Student: The target is an antibiotic biosynthesis monooxygenase from an unclassified Amycolatopsis. Its sequence is: MSDTDVAEGPLPVGIATSTGPVALVGQARILPGKEAEFERLVRSILPKIRQEDGNVHYTVNRSHEDASTYLIYEEWENGASVVKHVQQPFMAEYFGQVPGLVAPGADAPGWSSPL

The starting design, an 82-residue minibinder, is: DLEKILKYIDEKIDSLPDTEENRIRKKRLRKLKRLAKEYIENATVKKVENSYNPGEVPLLLIDKKTKRVLFYVRGGEYESIQ

A model of the two together, with the target as the first chain:
């Protein structure tokens, strides 16, 4: 899977070892006509994500100007929590479905201290 | 704070050549500036680190309470889907 699948891609460099709170930003560009399918998939996992130990916030946001572009904003208590998140079985199902939904051109994931 | 963010946005606008691609980018930066002023108490501007497109300056406007993305330089205004 290429680096262009930032909604599913590898964690940003350095985040896994952070002992303090982290914020993660991911962009997804969805193939035209696949937006409803992507949103259903995301809605199916959001409650599970929000119940994970260490999850502080998780929002999925759709662009008004580009209906196929989404931003995911996440806050986690530490890097270890993010690593556990991407290893969840329900996230494996999500990661398996997303490549069929995405188009190239998304920004790579970024991270920082929380807002 | 807001004053530093607004100055940064202005400097970024001034640094961009007048091309068609940059016309859209400048338009969005100006809108981000207006929204940042409007939302001063409830939102913050965030720079995305380690962007895939290193020649870009991806700036976000995020609601402080809900952490929903309100605006991104690439894509304009956003709404939460939850």
């Amino acid at each position: 899977m290429s680096d262009t699948d930032v909604a599913e891609g590898p964690l940003p460099v350095g985040i896994a070892t952070s002992t303090g709170p982290v914020a993660l930003v991911g962009q997804a560009r969805i193939l035209p006509g696949k937006e409803a399918e992507f949103e259903r998939l995301v809605r199916s996992i959001l409650p599970k994500i929000r119940q994970e130990d260490g999850n502080v916030h998780y929002t999925v946001n759709r662009s008004h100007e580009d209906a196929s572009t989404y931003l995911i904003y996440e806050e986690w208590e530490n890097g270890a929590s993010v690593v556990k998140h991407v290893q969840q079985p329900f996230m494996a199902e999500y990661f398996g479905q997303v490549p069929g939904l995405v188009a190239p051109g998304a920004d790579a994931p970024g991270w920082s201290s929380p807002l | 704070d807001l004053e530093k963010i607004l100055k940064y946005i202005d400097e970024k606008i001034d640094s961009l050549p007048d091309t068609e691609e940059n016309r859209i980018r400048k338009k969005r930066l100006r809108k981000l500036k207006r929204l940042a002023k409007e939302y001063i108490e409830n939102a913050t501007v965030k720079k995305v680190e380690n962007s895939y497109n290193p020649g870009e300056v991806p700036l976000l406007l995020i609601d402080k309470k809900t952490k929903r993305v309100l605006f991104y330089v690439r894509g304009g205004e956003y709404e939460s889907i939850q």

Where does it sit?

Tutor: On the target's sheet, covering V25, L71 and Y73, and along the stretch from target T59 to H64. The structures and every effect on binding are computational judgments from a model, not measurements.

Student: What comes of mutating the binder with V48M, E49P, L70I and R74K?

Tutor: A predicted gain, making this mutant the reference, the best design so far and the base for mutations. On the binder's first strand, M48 keeps target V25 and reaches L71, while P49 newly meets target V25 and G110. Binder K74 preserves the salt bridge to target D107, and position 70 still lacks a steady contact. Added nonpolar packing may help, but no mutation is isolated.

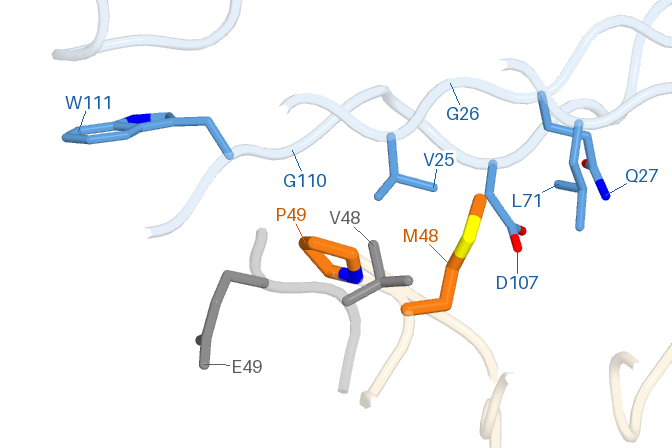
V48M and E49P near target V25, L71 and G110, with old side chains gray, new ones orange and target residues blue. Each close-up shows one of several predicted models, with close polar atoms joined by dashes; the description keeps to bonds found in a majority of the models.

Student: What about E79D?

Tutor: It is predicted to bind more weakly. Binder E79, in the third strand, pairs backbones with target R62 and hydrogen-bonds to target H64. Aspartate may be too short here, though the mutant has no reliable placement to confirm that.

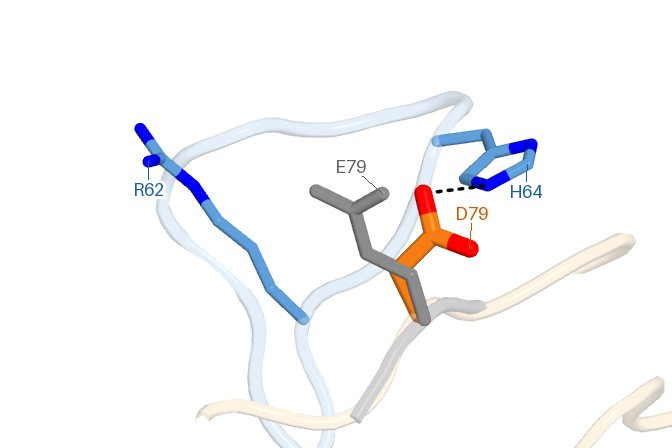
E79D beside target R62 and H64.

Student: And P58F?

Tutor: This mutant is predicted to bind more tightly and becomes the reference. Proline in the binder's second strand makes no lasting contact, whereas phenylalanine rests against target V25 and L71. Its ring probably covers that hydrophobic patch better, even though binder P49 loses its packing.

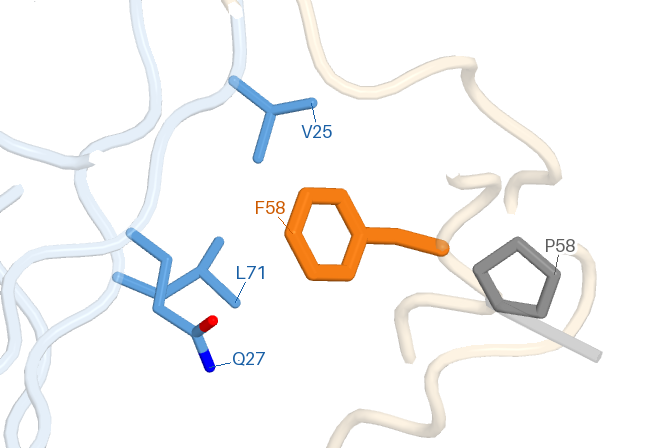
P58F near target V25, Q27 and L71.

Student: How do S51D, Y52P, F58H and Y72F fare?

Tutor: They bring a large predicted loss. In the reference, binder S51 pairs backbones with target V25, binder Y52 contacts target W111, and binder Y72 hydrogen-bonds to target Q27 and D66. The mutant cannot be placed confidently, so lost packing, lost hydrogen bonds and a more polar ring at 58 are all possible causes.

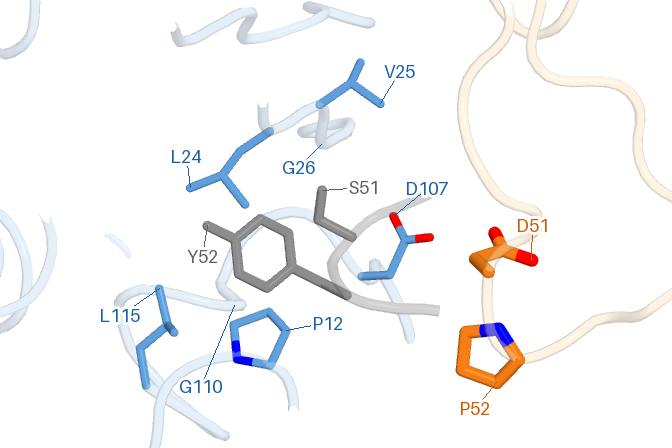
Y52P and S51D laid onto the reference pose, near target P12, L24 and V25.

Student: What happens with R28Q, K31R, K46R and K67R?

Tutor: Binding is predicted to be much weaker. In the binder's second helix, Q28 gives up a salt bridge to target D66, while R31 keeps one to target E65. Binder R46 still bonds to target Y73. Binder R67 retains the bridge to target E75 but loses the backbone hydrogen bond to target T59. The binder also moves, so blame is hard to assign.

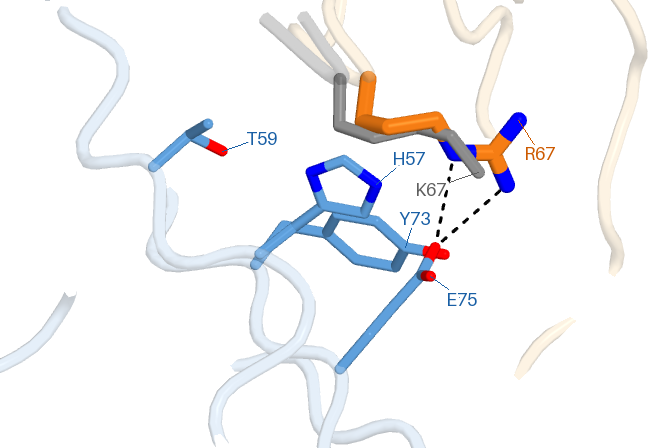
K67R among target H57, T59, Y73 and E75.

Student: And P49T, I62F and V69L?

Tutor: The predicted loss is large. Binder T49 only grazes the target, and F62 adds target H57 to its contact with target Y73. Binder L69 loses the backbone hydrogen bond to target N61. The bulkier side chains may push the binder out of register, which would fit its altered pose.

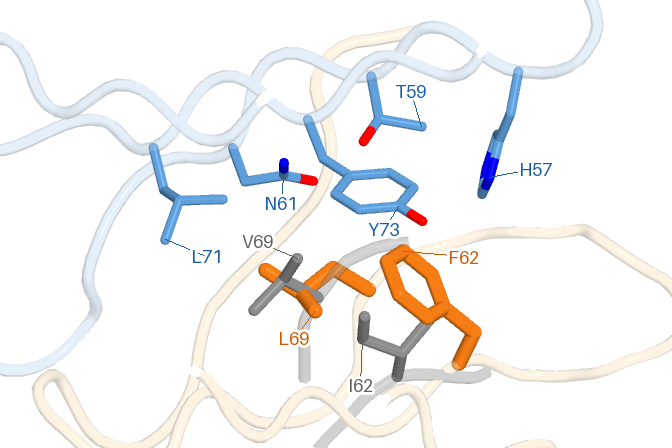
V69L and I62F near target H57, N61 and Y73.

Student: What do R68Y, F71Y and Y72D do?

Tutor: They give a large predicted gain and a new reference. In this binder loop, Y68 settles against target T59, which arginine only brushes. Yet position 71 loses target E65, and position 72 loses its hydrogen bonds to target Q27 and D66. Elsewhere, binder M48 gains target W111, and binder S51 switches its backbone pairing from target V25 to P109. That rearrangement may matter, since the local contacts alone don't explain the gain.

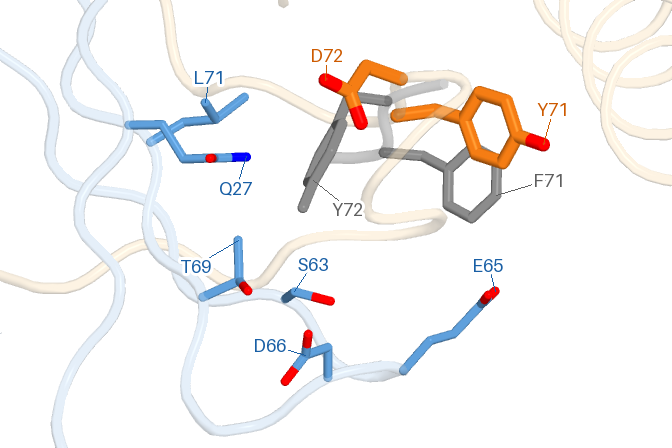
Y72D and F71Y near target Q27, E65, D66 and L71.

Student: How about K46F, S51N, E77Q and E79D?

Tutor: This mutant is predicted to bind more weakly. Binder F46 packs more widely but drops a hydrogen bond to the backbone of target L115, and binder Q77 adds packing against target H64. Binder N51 loses backbone pairing with target P109, and binder D79 loses the salt bridge to target R62. The extra packing apparently fails to repay those polar losses.

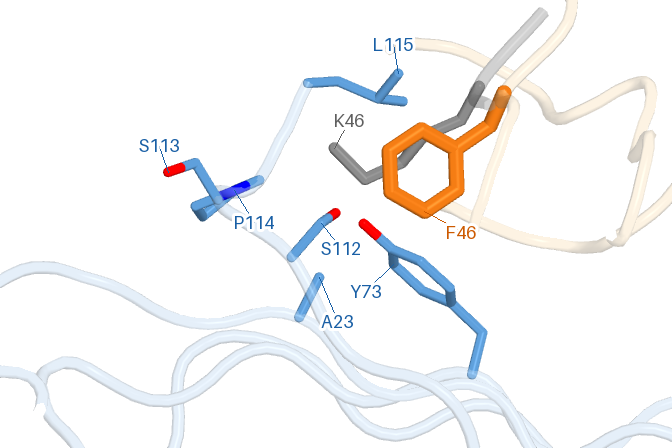
K46F near target A23, Y73, P114 and L115.

Student: And Y52N?

Tutor: Predicted binding is essentially unchanged, so the reference stays. Either loop residue lies against target A108, suggesting that the ring is dispensable in this pose.

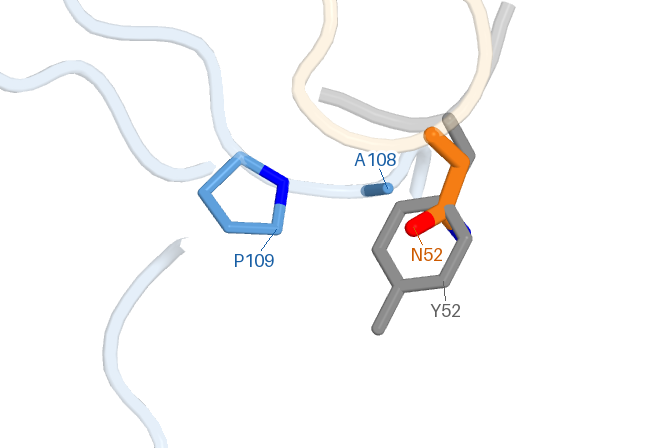
Y52N beside target A108 and P109.

Student: What does V69Q do?

Tutor: It is predicted to bind far more weakly. Binder V69 sits against target N61 and makes a backbone hydrogen bond to it. Glutamine holds neither contact, and the binder shifts. A compact side chain probably lets this loop approach the target strand closely.

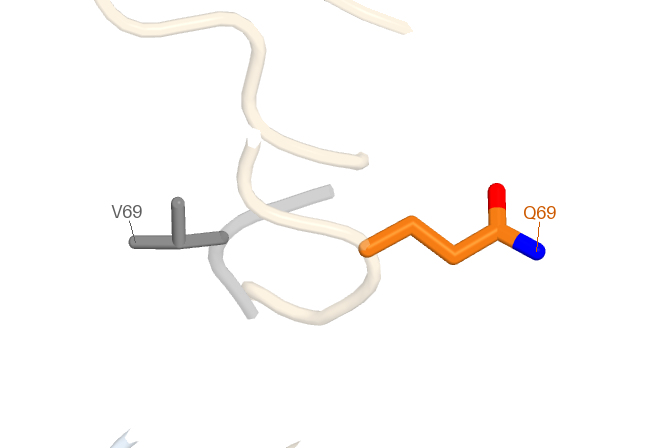
V69Q, with the old binder laid onto the new pose and no target residue close enough to draw.

Student: What about M48K, K67D and G75K?

Tutor: A large predicted loss follows. With no dependable pose, the reasons are inferences. M48K puts charge against target A23, V25 and W111, and K67D turns a salt bridge with target E75 into likely repulsion. G75K may crowd the loop where its backbone bonds to target S63.

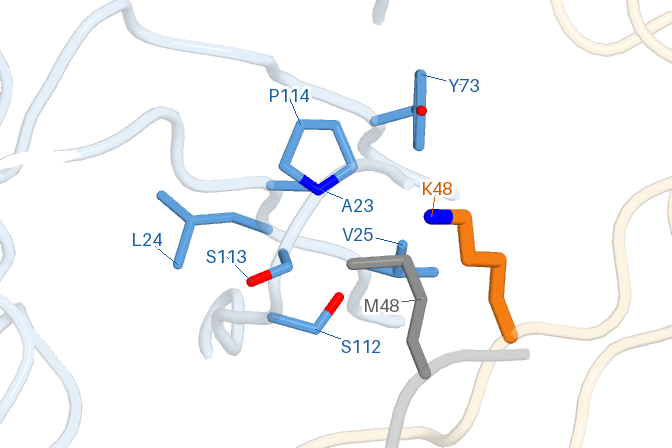
M48K near target A23, L24, V25 and Y73.

Student: And V69T, Y78Q and E79D?

Tutor: Much weaker binding is predicted. Binder Y78, in the third strand, normally spans target N61, R62, S63 and L71, and glutamine may not replace that broad ring. However, the mutant's placement is uncertain, and the other mutations also alter residues that hold target N61 and R62.

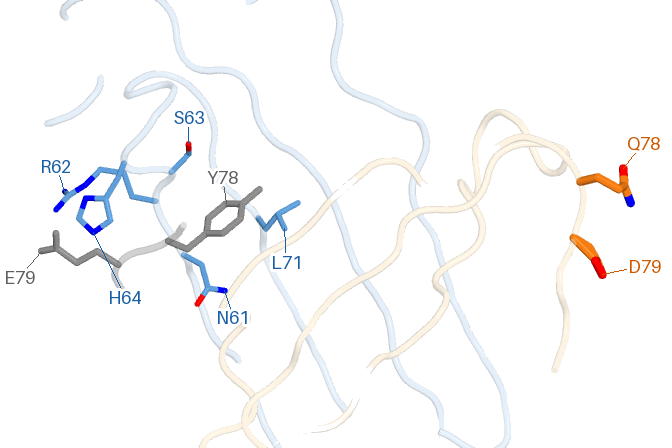
Y78Q and E79D laid onto the reference pose, near target N61, R62, S63 and H64.

Student: How do F58L, Y78H and Q82M fare?

Tutor: They produce a predicted loss. Binder H78 keeps the tyrosine's partners, but L58 loses target G110, and the binder's terminal M82 loses a backbone hydrogen bond to target R43. The pose changes too. Smaller side chains at 58 and 78 may fill the interface less well.

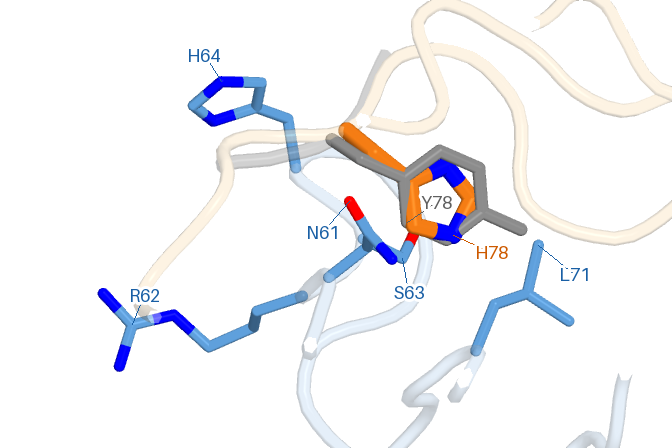
Y78H against target N61, R62, S63 and L71.

Student: What happens with V69F?

Tutor: Predicted binding falls sharply. Phenylalanine loses both contacts with target N61, and the binder is displaced. Since polar glutamine does the same, size or shape probably matters here more than hydrophobicity alone.

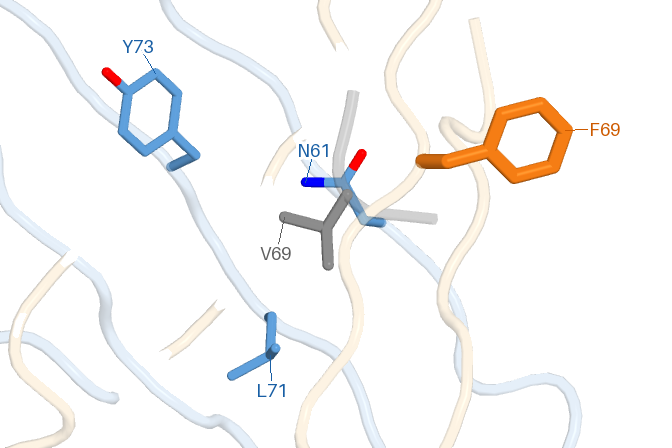
V69F with target N61, L71 and Y73.

Student: And I81L?

Tutor: It is predicted to bind about equally well and isn't carried forward. Near the binder's end, leucine keeps target E39 and V60, including the backbone pairing with V60, but loses target R43 and Y70. Those two contacts seem less important.

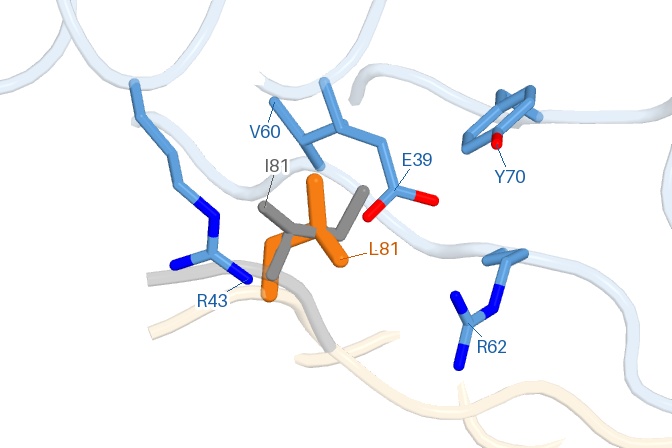
I81L near target E39, R43, V60 and Y70.

Student: What about F58L, K67R and E77Q?

Tutor: The result is a large predicted loss. Binder Q77 keeps its backbone pairing with target H64, while binder L58 trades target G110 for Q27. Binder R67 again keeps its salt bridge but loses the bond to target T59 as the pose moves. Preserving charge may not be enough, though K67R is never tested alone.

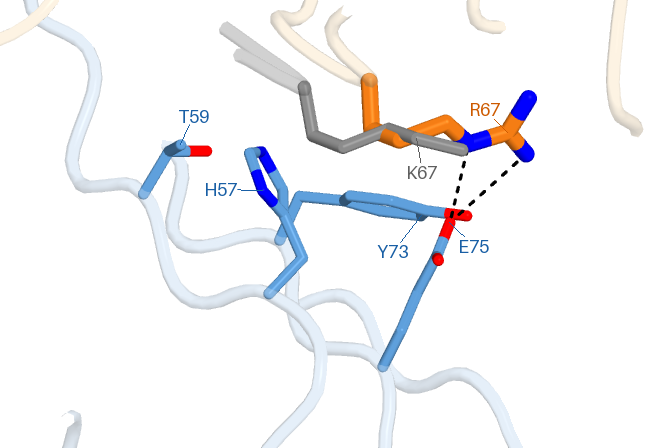
K67R near target H57, T59, Y73 and E75.

Student: Which design is best overall?

Tutor: The one carrying V48M, E49P, P58F, R68Y, L70I, F71Y, Y72D and R74K. It is predicted to bind far more tightly than the start, with a confidently modelled interface. Its sequence is: DLEKILKYIDEKIDSLPDTEENRIRKKRLRKLKRLAKEYIENATVKKMPNSYNPGEVFLLLIDKKTKYVIYDVKGGEYESIQ

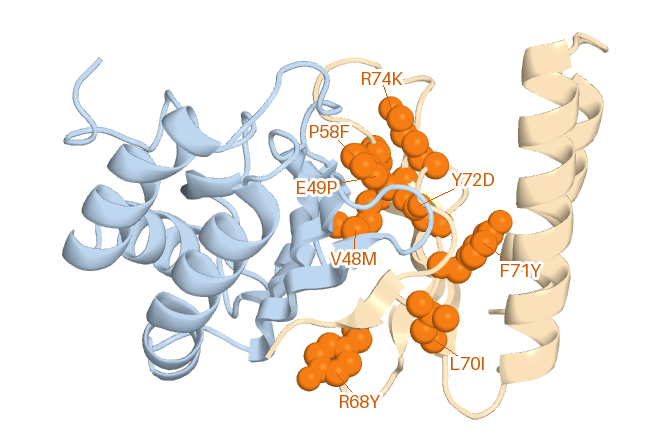
The final complex, with the target pale blue, the binder pale orange and side chains that differ from the start as orange spheres.

Student: So what does this target want from a binder?

Tutor: The predictions favor hydrophobic cover around target V25 and Y73, supplied by binder M48, F58, L60 and I62. Only F58 has its benefit isolated. They also favor backbone hydrogen bonds along target T59 to H64, made by binder K67, V69, G75, E77, E79 and I81.

On the binder, that suggests compact valine at 69, glutamate at 79 to reach target R62, and lysine at 67 facing target E75. It probably also means tyrosine at 78, with Y68, Y71 and D72 kept as a set. Position 52 tolerates asparagine, and 81 tolerates leucine. The predictions argue against enlarging 69 or shortening 79 and, less directly, against charge at 48 or replacing the lysine at 67.